How do you bind a protein surface made mostly of loops and crowded with negative charge? This site on a Rieske domain-containing protein from Pseudomonadota mixes aspartates and glutamates with an arginine, a tyrosine and a few nonpolar side chains. Its polar groups are comfortable in water, so a binder has to repay them for any water it displaces.

The target sequence is: MAWIKVCPADALTASTFRVVENDDGDEILVARVGDEIYAVANECSHDRRGFEGGCIEDGQIVCPRHGARFCLKTGEVKAPPAYVDIEVYPVRIEDQWIEVEEEPL

The starting minibinder, 85 residues long, is: LNEMARFLKERGMVSQRVRPLYRKIRRYGRKSPAFDNLVERYMQQFQQNAGSDQAVRQILQQFMQEGNQLVAEFERRLREWRRHR

This is the structural model for those sequences.
């Protein structure tokens, strides 16, 4: 329902991500993959910690600690040691700003 | 939760219906201990019955029913809290 401003659309460069926080204190990772922008929960389902220090490979966010992988488009877990999908958030560009919705899909 | 998901995946018992429930349990588990307690109770039942695929499937159905009920109750309470916020 509510939308959070992340950054100007041209400030999020290819294969990078930013993290924002919603009103409930949940962190949301917002990433650019090619021409697409995706948003997922900033919490690896293996250890409940964020993805800071991780990387983006093949459209997946890679956890820096144990190498769990999640599809940025779908939130789907793609590699152990995680076995549970993460939340996906709606993303839009509004007035040249990337915005993410407060609630996941 | 992650351990439970691994247990079920190893037995080929991951379905399209259980994955959305996992997401809700994960999301709301940060906000209520009831979800961790649910997972712990059912993980014990799965482990006690690991030798029977039929028993594991029956326990999974019960987990999904109770889990969905707990999610619905938590979401109802969350909507009530937001009305008074």
């Amino acid at each position: 329902m509510a939308w959070i401003k992340v950054c100007p659309a041209d400030a999020l460069t290819a294969s990078t991500f930013r993290v924002v926080e919603n009103d409930d204190g949940d962190e949301i990772l917002v990433a650019r993959v090619g021409d697409e922008i995706y948003a997922v929960a900033n919490e690896c389902s293996h250890d409940r910690r964020g993805f800071e220090g991780g990387c983006i490979e093949d459209g997946q966010i890679v956890c820096p600690r144990h190498g769990a992988r999640f599809c940025l488009k779908t939130g789907e877990v793609k590699a152990p040691p995680a076995y549970v999908d993460i939340e996906v958030y709606p993303v839009r560009i509004e007035d040249q700003w990337i915005e993410v919705e407060e609630e996941p899909l | 939760l992650n351990e439970m998901a691994r247990f079920l995946k190893e037995r080929g018992m991951v379905s399209q219906r259980v994955r959305p429930l996992y997401r809700k349990i994960r999301r709301y588990g940060r906000k209520s201990p009831a979800f961790d307690n649910l997972v712990e109770r059912y993980m014990q039942q799965f482990q006690q019955n690991a030798g029977s695929d039929q028993a594991v499937r029956q326990i999974l159905q019960q987990f999904m029913q109770e889990g969905n009920q707990l999610v619905a109750e938590f979401e109802r309470r969350l909507r009530e809290w937001r009305r008074h916020r």

Every structure and outcome here comes from computation, with no affinity measured. In the starting model, the binder's first helix lies against target residues P81 to V84. Its second helix offers basic side chains to target acids including D26, E43, D85 and E87, while the third and fourth helices add salt bridges. Swaps always name binder residues. Each mutant is built on the running best and compared with it, beginning with the starting design.

Does the mutant with N2->E and R26->N outperform the running best? No, it is predicted to underperform. Binder N2 hydrogen-bonds to the target backbone at P81 and Y83, and binder R26 forms salt bridges with target E43 and E87. The mutant cannot be placed reliably on the target, so its contacts are unknown, and neither swap can take the blame alone.

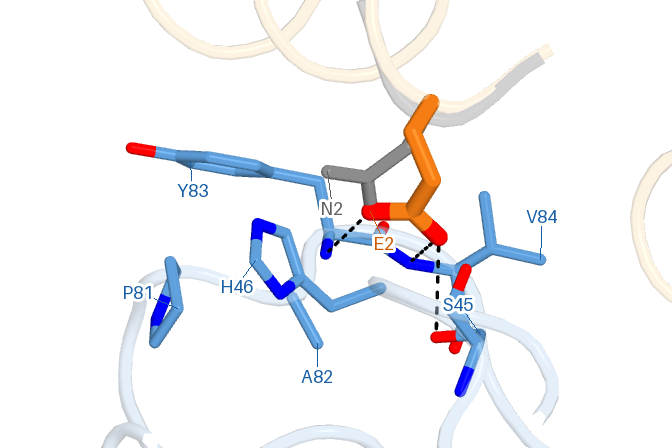
N2->E near target P81, A82 and Y83, with the old side chain gray, the new one orange and target residues blue. Throughout, dashed lines are the polar contacts of just the one model drawn; some don't hold up in repeat predictions, and the text doesn't count them.

How should L1->V with N2->M rank against the running best? Far below it, by prediction. At the binder's tip, L1 rests against target V84. Valine has a shorter reach, and methionine lacks the amide that N2 uses for hydrogen bonding. Either could matter, but this mutant's placement is also too uncertain to tell. The starting design stays.

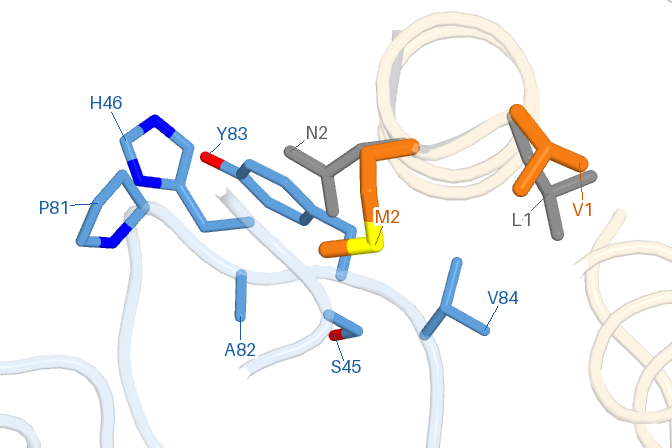
L1->V and N2->M, laid onto the earlier design's pose, near target P81, Y83 and V84.

If you order K9->H, should you expect better or worse binding? Better: predicted binding improves, and this mutant becomes the running best. Both side chains lean on target Y83 from the first helix. A histidine ring may suit the tyrosine better than a flexible, charged lysine does. Elsewhere, binder K31 gains contact with target D24.

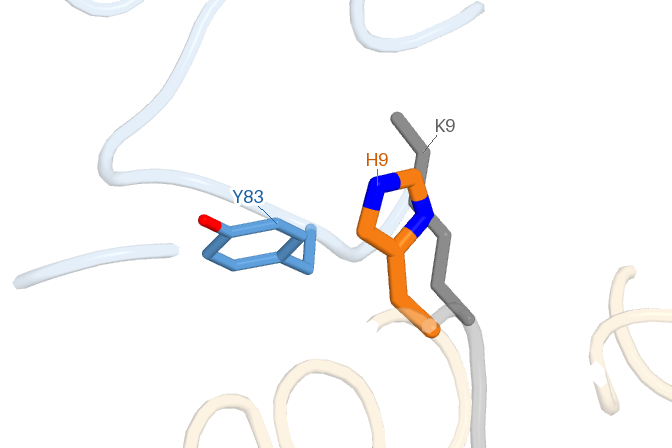
K9->H beside target Y83.

What do R27->H and G29->S together do to binding? They strengthen it in the model, and both are carried forward. On the second helix, H27 keeps the arginine's contacts with target E87 and P104 but gives up its salt bridge to target E103. Binder S29 hydrogen-bonds to target R48, where glycine has no lasting contact, and binder K31 loses touch with target D24. The new hydrogen bond could help, but the effects of the two swaps cannot be separated.

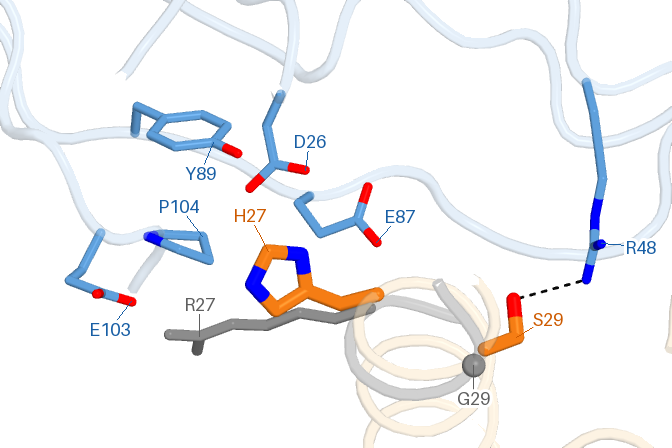
R27->H and G29->S with target R48, E87, E103 and P104.

Does R26->F weaken or strengthen binding? It strengthens predicted binding and joins the running best. The arginine's salt bridges to target E43 and E87 go, as does its hydrogen bond to the E43 backbone. Phenylalanine instead lies against target E43, S45, R48 and V84. Binder R23 and K24 now pair with target E87, with R23 leaving its salt bridge to target D85. A neutral ring plausibly sits more comfortably beside the target's arginine, while its neighbors take care of the acid.

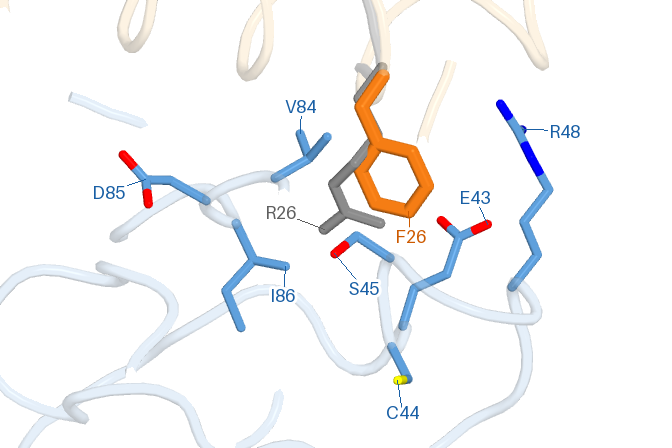
R26->F among target E43, S45, R48 and V84.

What's the verdict on R6->G with K31->E? Very unfavorable: predicted binding is far weaker. Glycine only grazes target Y83, which binder R6 rests against, and it also tends to destabilize helices. At binder position 31, a salt bridge to target D26 gives way to a negative charge near target D24 and D26. Binder K24 loses target E87 as well. Either swap could be costly, and neither is kept.

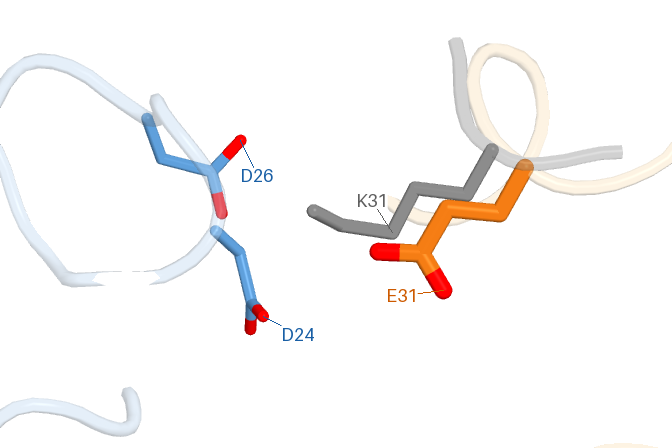
K31->E near target D24 and D26.

Is it fair to say that H27->N outperforms the running best? No, it is predicted to bind less well. Asparagine still touches target E87 but misses target P104, and binder K24 again parts from E87. Both arginine and histidine reach that proline, which suggests that this position benefits from a side chain large enough to span the gap.

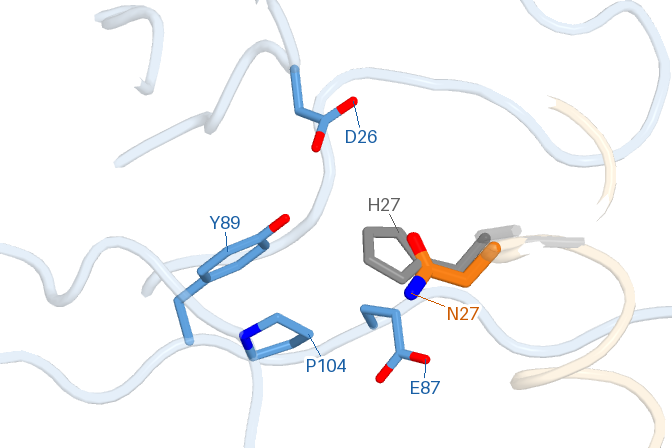
H27->N with target E87, Y89 and P104.

Where does K31->R rank? Level with the running best in the prediction, so lysine stays. Arginine keeps the salt bridge to target D26 and adds another to target D24, which it also lies against. Positive charge may be most of what this spot needs, since the extra pairing brings no clear gain.

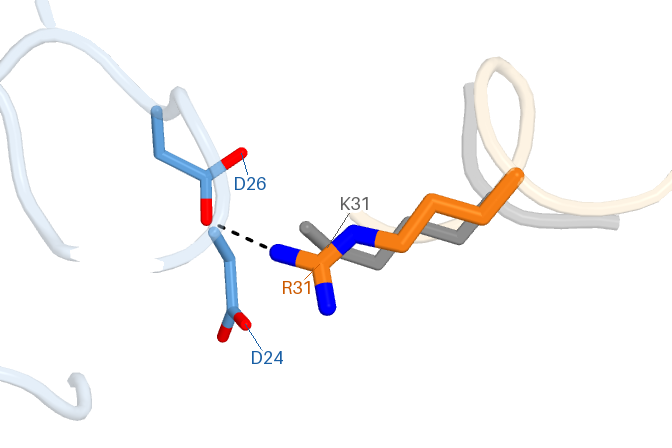
K31->R facing target D24 and D26.

Suppose you are weighing N2->D: would it bind better or worse? Worse; expected binding drops. Aspartate hydrogen-bonds to target H46 and the Y83 backbone, but the bond to the backbone of target P81 disappears. Asparagine can both donate and accept hydrogen bonds, whereas charged aspartate only accepts. A proline backbone offers only an acceptor, so the missing donor is a likely cause.

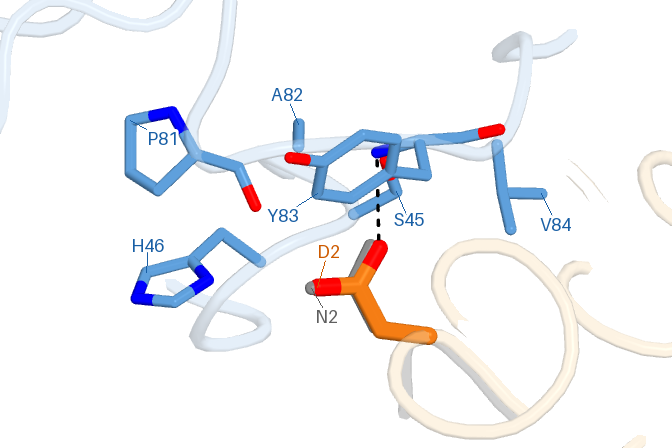
N2->D near target H46, P81 and Y83.

What does Y22->L do to binding? It strengthens computed binding, making this mutant the running best. Tyrosine on the second helix rests against target V84, while leucine hardly brushes it, so the contacts do not explain the gain. Leucine's greater preference for helices might contribute, but that is conjecture.

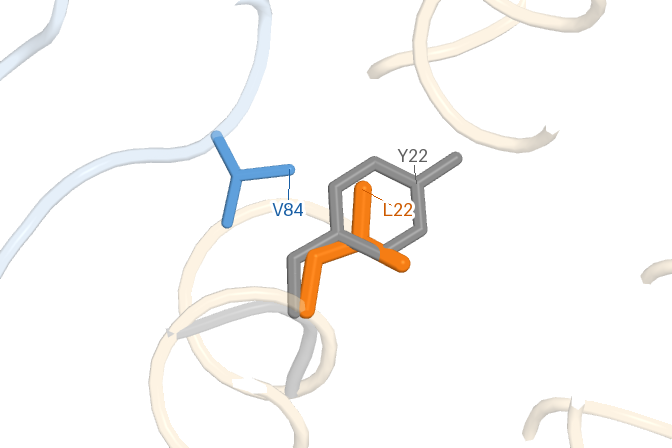
Y22->L beside target V84.

Does R6->M weaken or strengthen binding? Neither; the prediction holds steady and arginine remains. Methionine lies against target Y83 just as arginine does. This first-helix position therefore seems to contribute through the body of a long side chain, with little need for its charge.

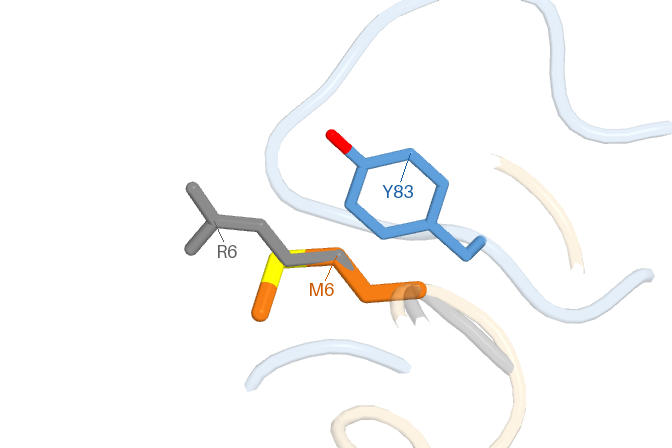
R6->M beside target Y83.

What's the binding verdict on A5->F? Strongly unfavorable, with much weaker binding predicted. Alanine sits against target Y83, and phenylalanine touches both Y83 and V84. Some other contacts appear too, but binder N2 loses its bond to target P81, binder H9 leaves target Y83, and binder H27 leaves target P104. The bulky ring probably shifts the binder out of a close fit that a methyl group allows.

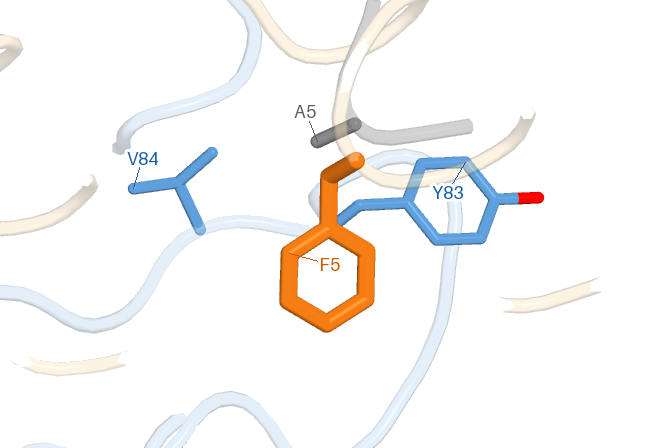
A5->F with target Y83 and V84.

Would you say that N2->Y beats the running best? The prediction has it falling short. Tyrosine settles against target H46 and Y83 and hydrogen-bonds to the P81 backbone, but loses the bond to the Y83 backbone. Added contacts from binder L22, F26 and R30 do not make up the difference. Aspartate and tyrosine each keep a different half of asparagine's backbone pairing, suggesting that the small amide's value lies in making both bonds.

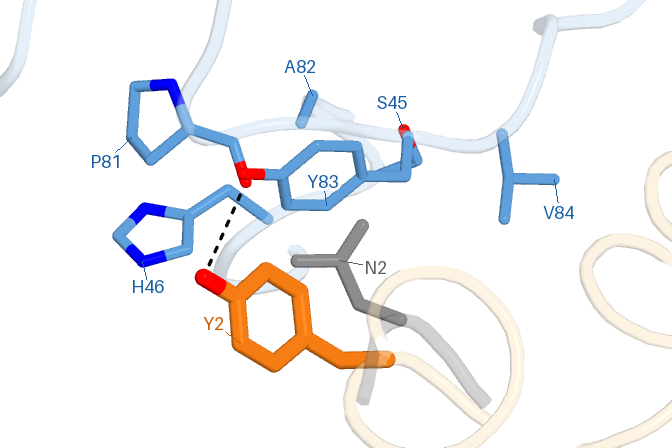
N2->Y near target H46, P81 and Y83.

How should S52->N be ranked? About even with the running best in predicted binding, so it is not adopted. This position lies in a binder loop, where neither serine nor asparagine keeps any contact with the target. Exchanging small polar residues away from the interface presumably changes little.

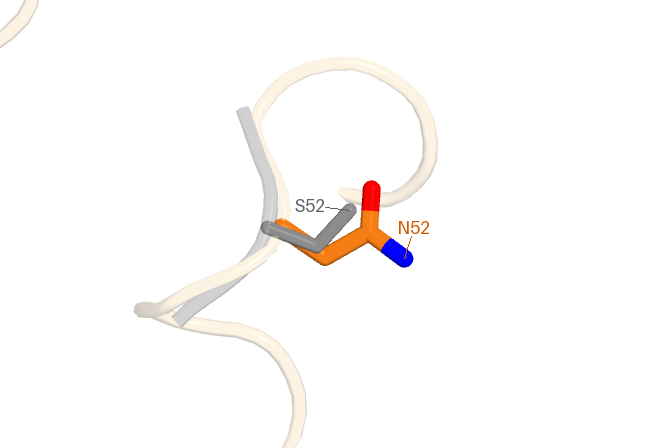
S52->N, with no target residue near enough to draw.

If you choose R82->K, do you get better or worse binding? Neither; modelled binding is about the same, and R82 stays. From the fourth helix, lysine preserves the salt bridges to target D24 and E103, though it lacks arginine's additional packing against E103. As at binder position 31, either positive side chain appears to serve.

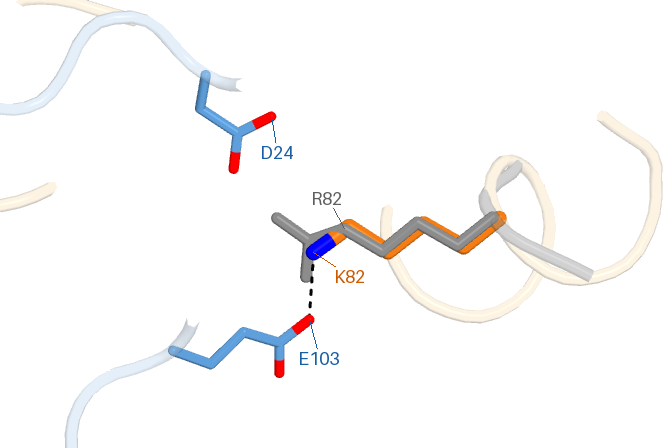
R82->K with target D24 and E103.

What happens to binding with R23->L and R30->K? It weakens in the model. Leucine keeps contact with target D85, I86 and E87 but cannot form a salt bridge to E87, and binder K24 loses that partner too. Binder K30 pairs with target D26 and E43, but lacks the arginine's hydrogen bond to the backbone of target R48. Both swaps remove a polar interaction, so the cost cannot be assigned to just one.

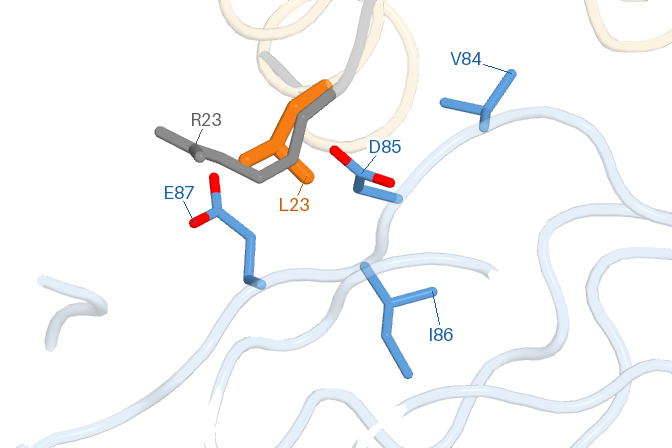
R23->L along target D85, I86 and E87.

Does F26->W weaken or strengthen binding? It weakens predicted binding. Tryptophan touches target E43, S45 and R48, as phenylalanine does, and also reaches V84. Phenylalanine touches that valine in some models too, so the contacts give no clear reason. The larger ring may simply fit less comfortably.

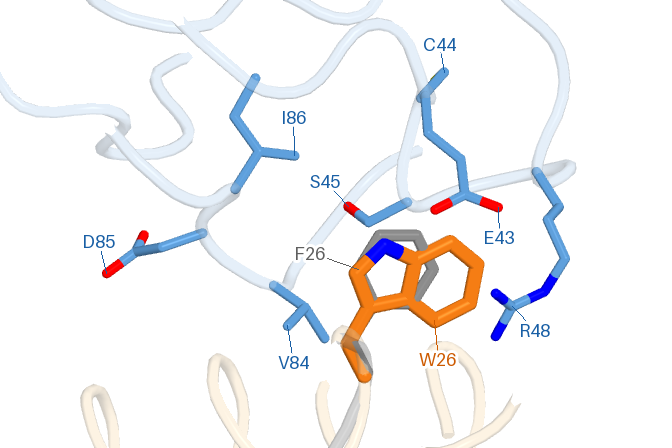
F26->W among target E43, S45, R48 and V84.

What's the verdict on R23->F? Decidedly unfavorable: computed binding is far weaker. The ring covers the same stretch as arginine, target D85 through E87, and binder N2 and F26 pick up contacts. Yet both binder R23 and K24 salt bridges to target E87 are gone. The same loss accompanies leucine at this position, suggesting that nonpolar contact cannot replace positive charge along this acidic loop.

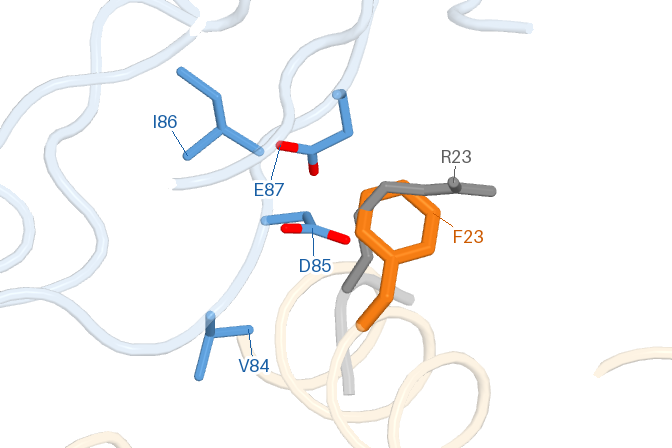
R23->F along target D85, I86 and E87.

The best design overall carries K9->H, Y22->L, R26->F, R27->H and G29->S. It is predicted to bind far better than the start, and its interface is modelled with confidence.

Its sequence is: LNEMARFLHERGMVSQRVRPLLRKIFHYSRKSPAFDNLVERYMQQFQQNAGSDQAVRQILQQFMQEGNQLVAEFERRLREWRRHR

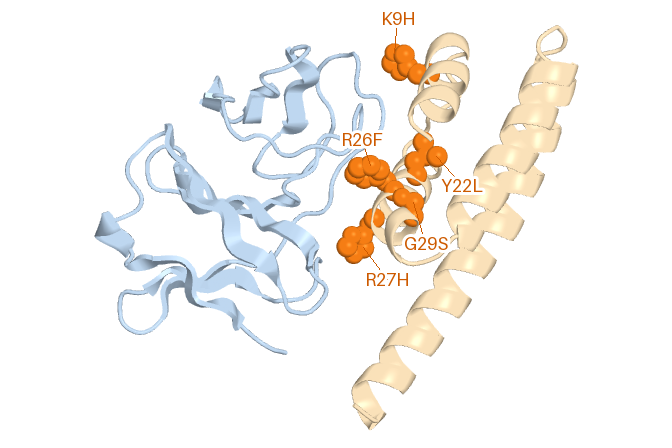
The final complex, with the target pale blue, the binder pale orange and side chains that differ from the start as orange spheres.

So what does this target want from a binder? Along the first helix, the predictions favor a close fit around target Y83: asparagine at binder position 2 to bond with the target backbone, small alanine at 5, a long side chain such as arginine or methionine at 6, and histidine over lysine at 9. On the second helix, they favor phenylalanine at 26 against target E43, S45 and R48, and leucine over tyrosine at 22, for unclear reasons. Binder H27, reaching target P104, and binder S29, bonding to target R48, are favored as a pair.

Around these contacts, the favored design meets acids with positive charge: binder R19 faces target D85, binder R23 and K24 face target E87, and binder R30 faces target E43. Either lysine or arginine serves at binder positions 31 and 82. The predictions argue against replacing the amide at 2, putting a bulky ring at 5, enlarging the ring at 26, shrinking 27 or making 23 nonpolar, and against combining glycine at 6 with an acid at 31. Extra contacts are no reliable gain here, especially when they come at the expense of the backbone hydrogen bonds or the salt bridges to target E87.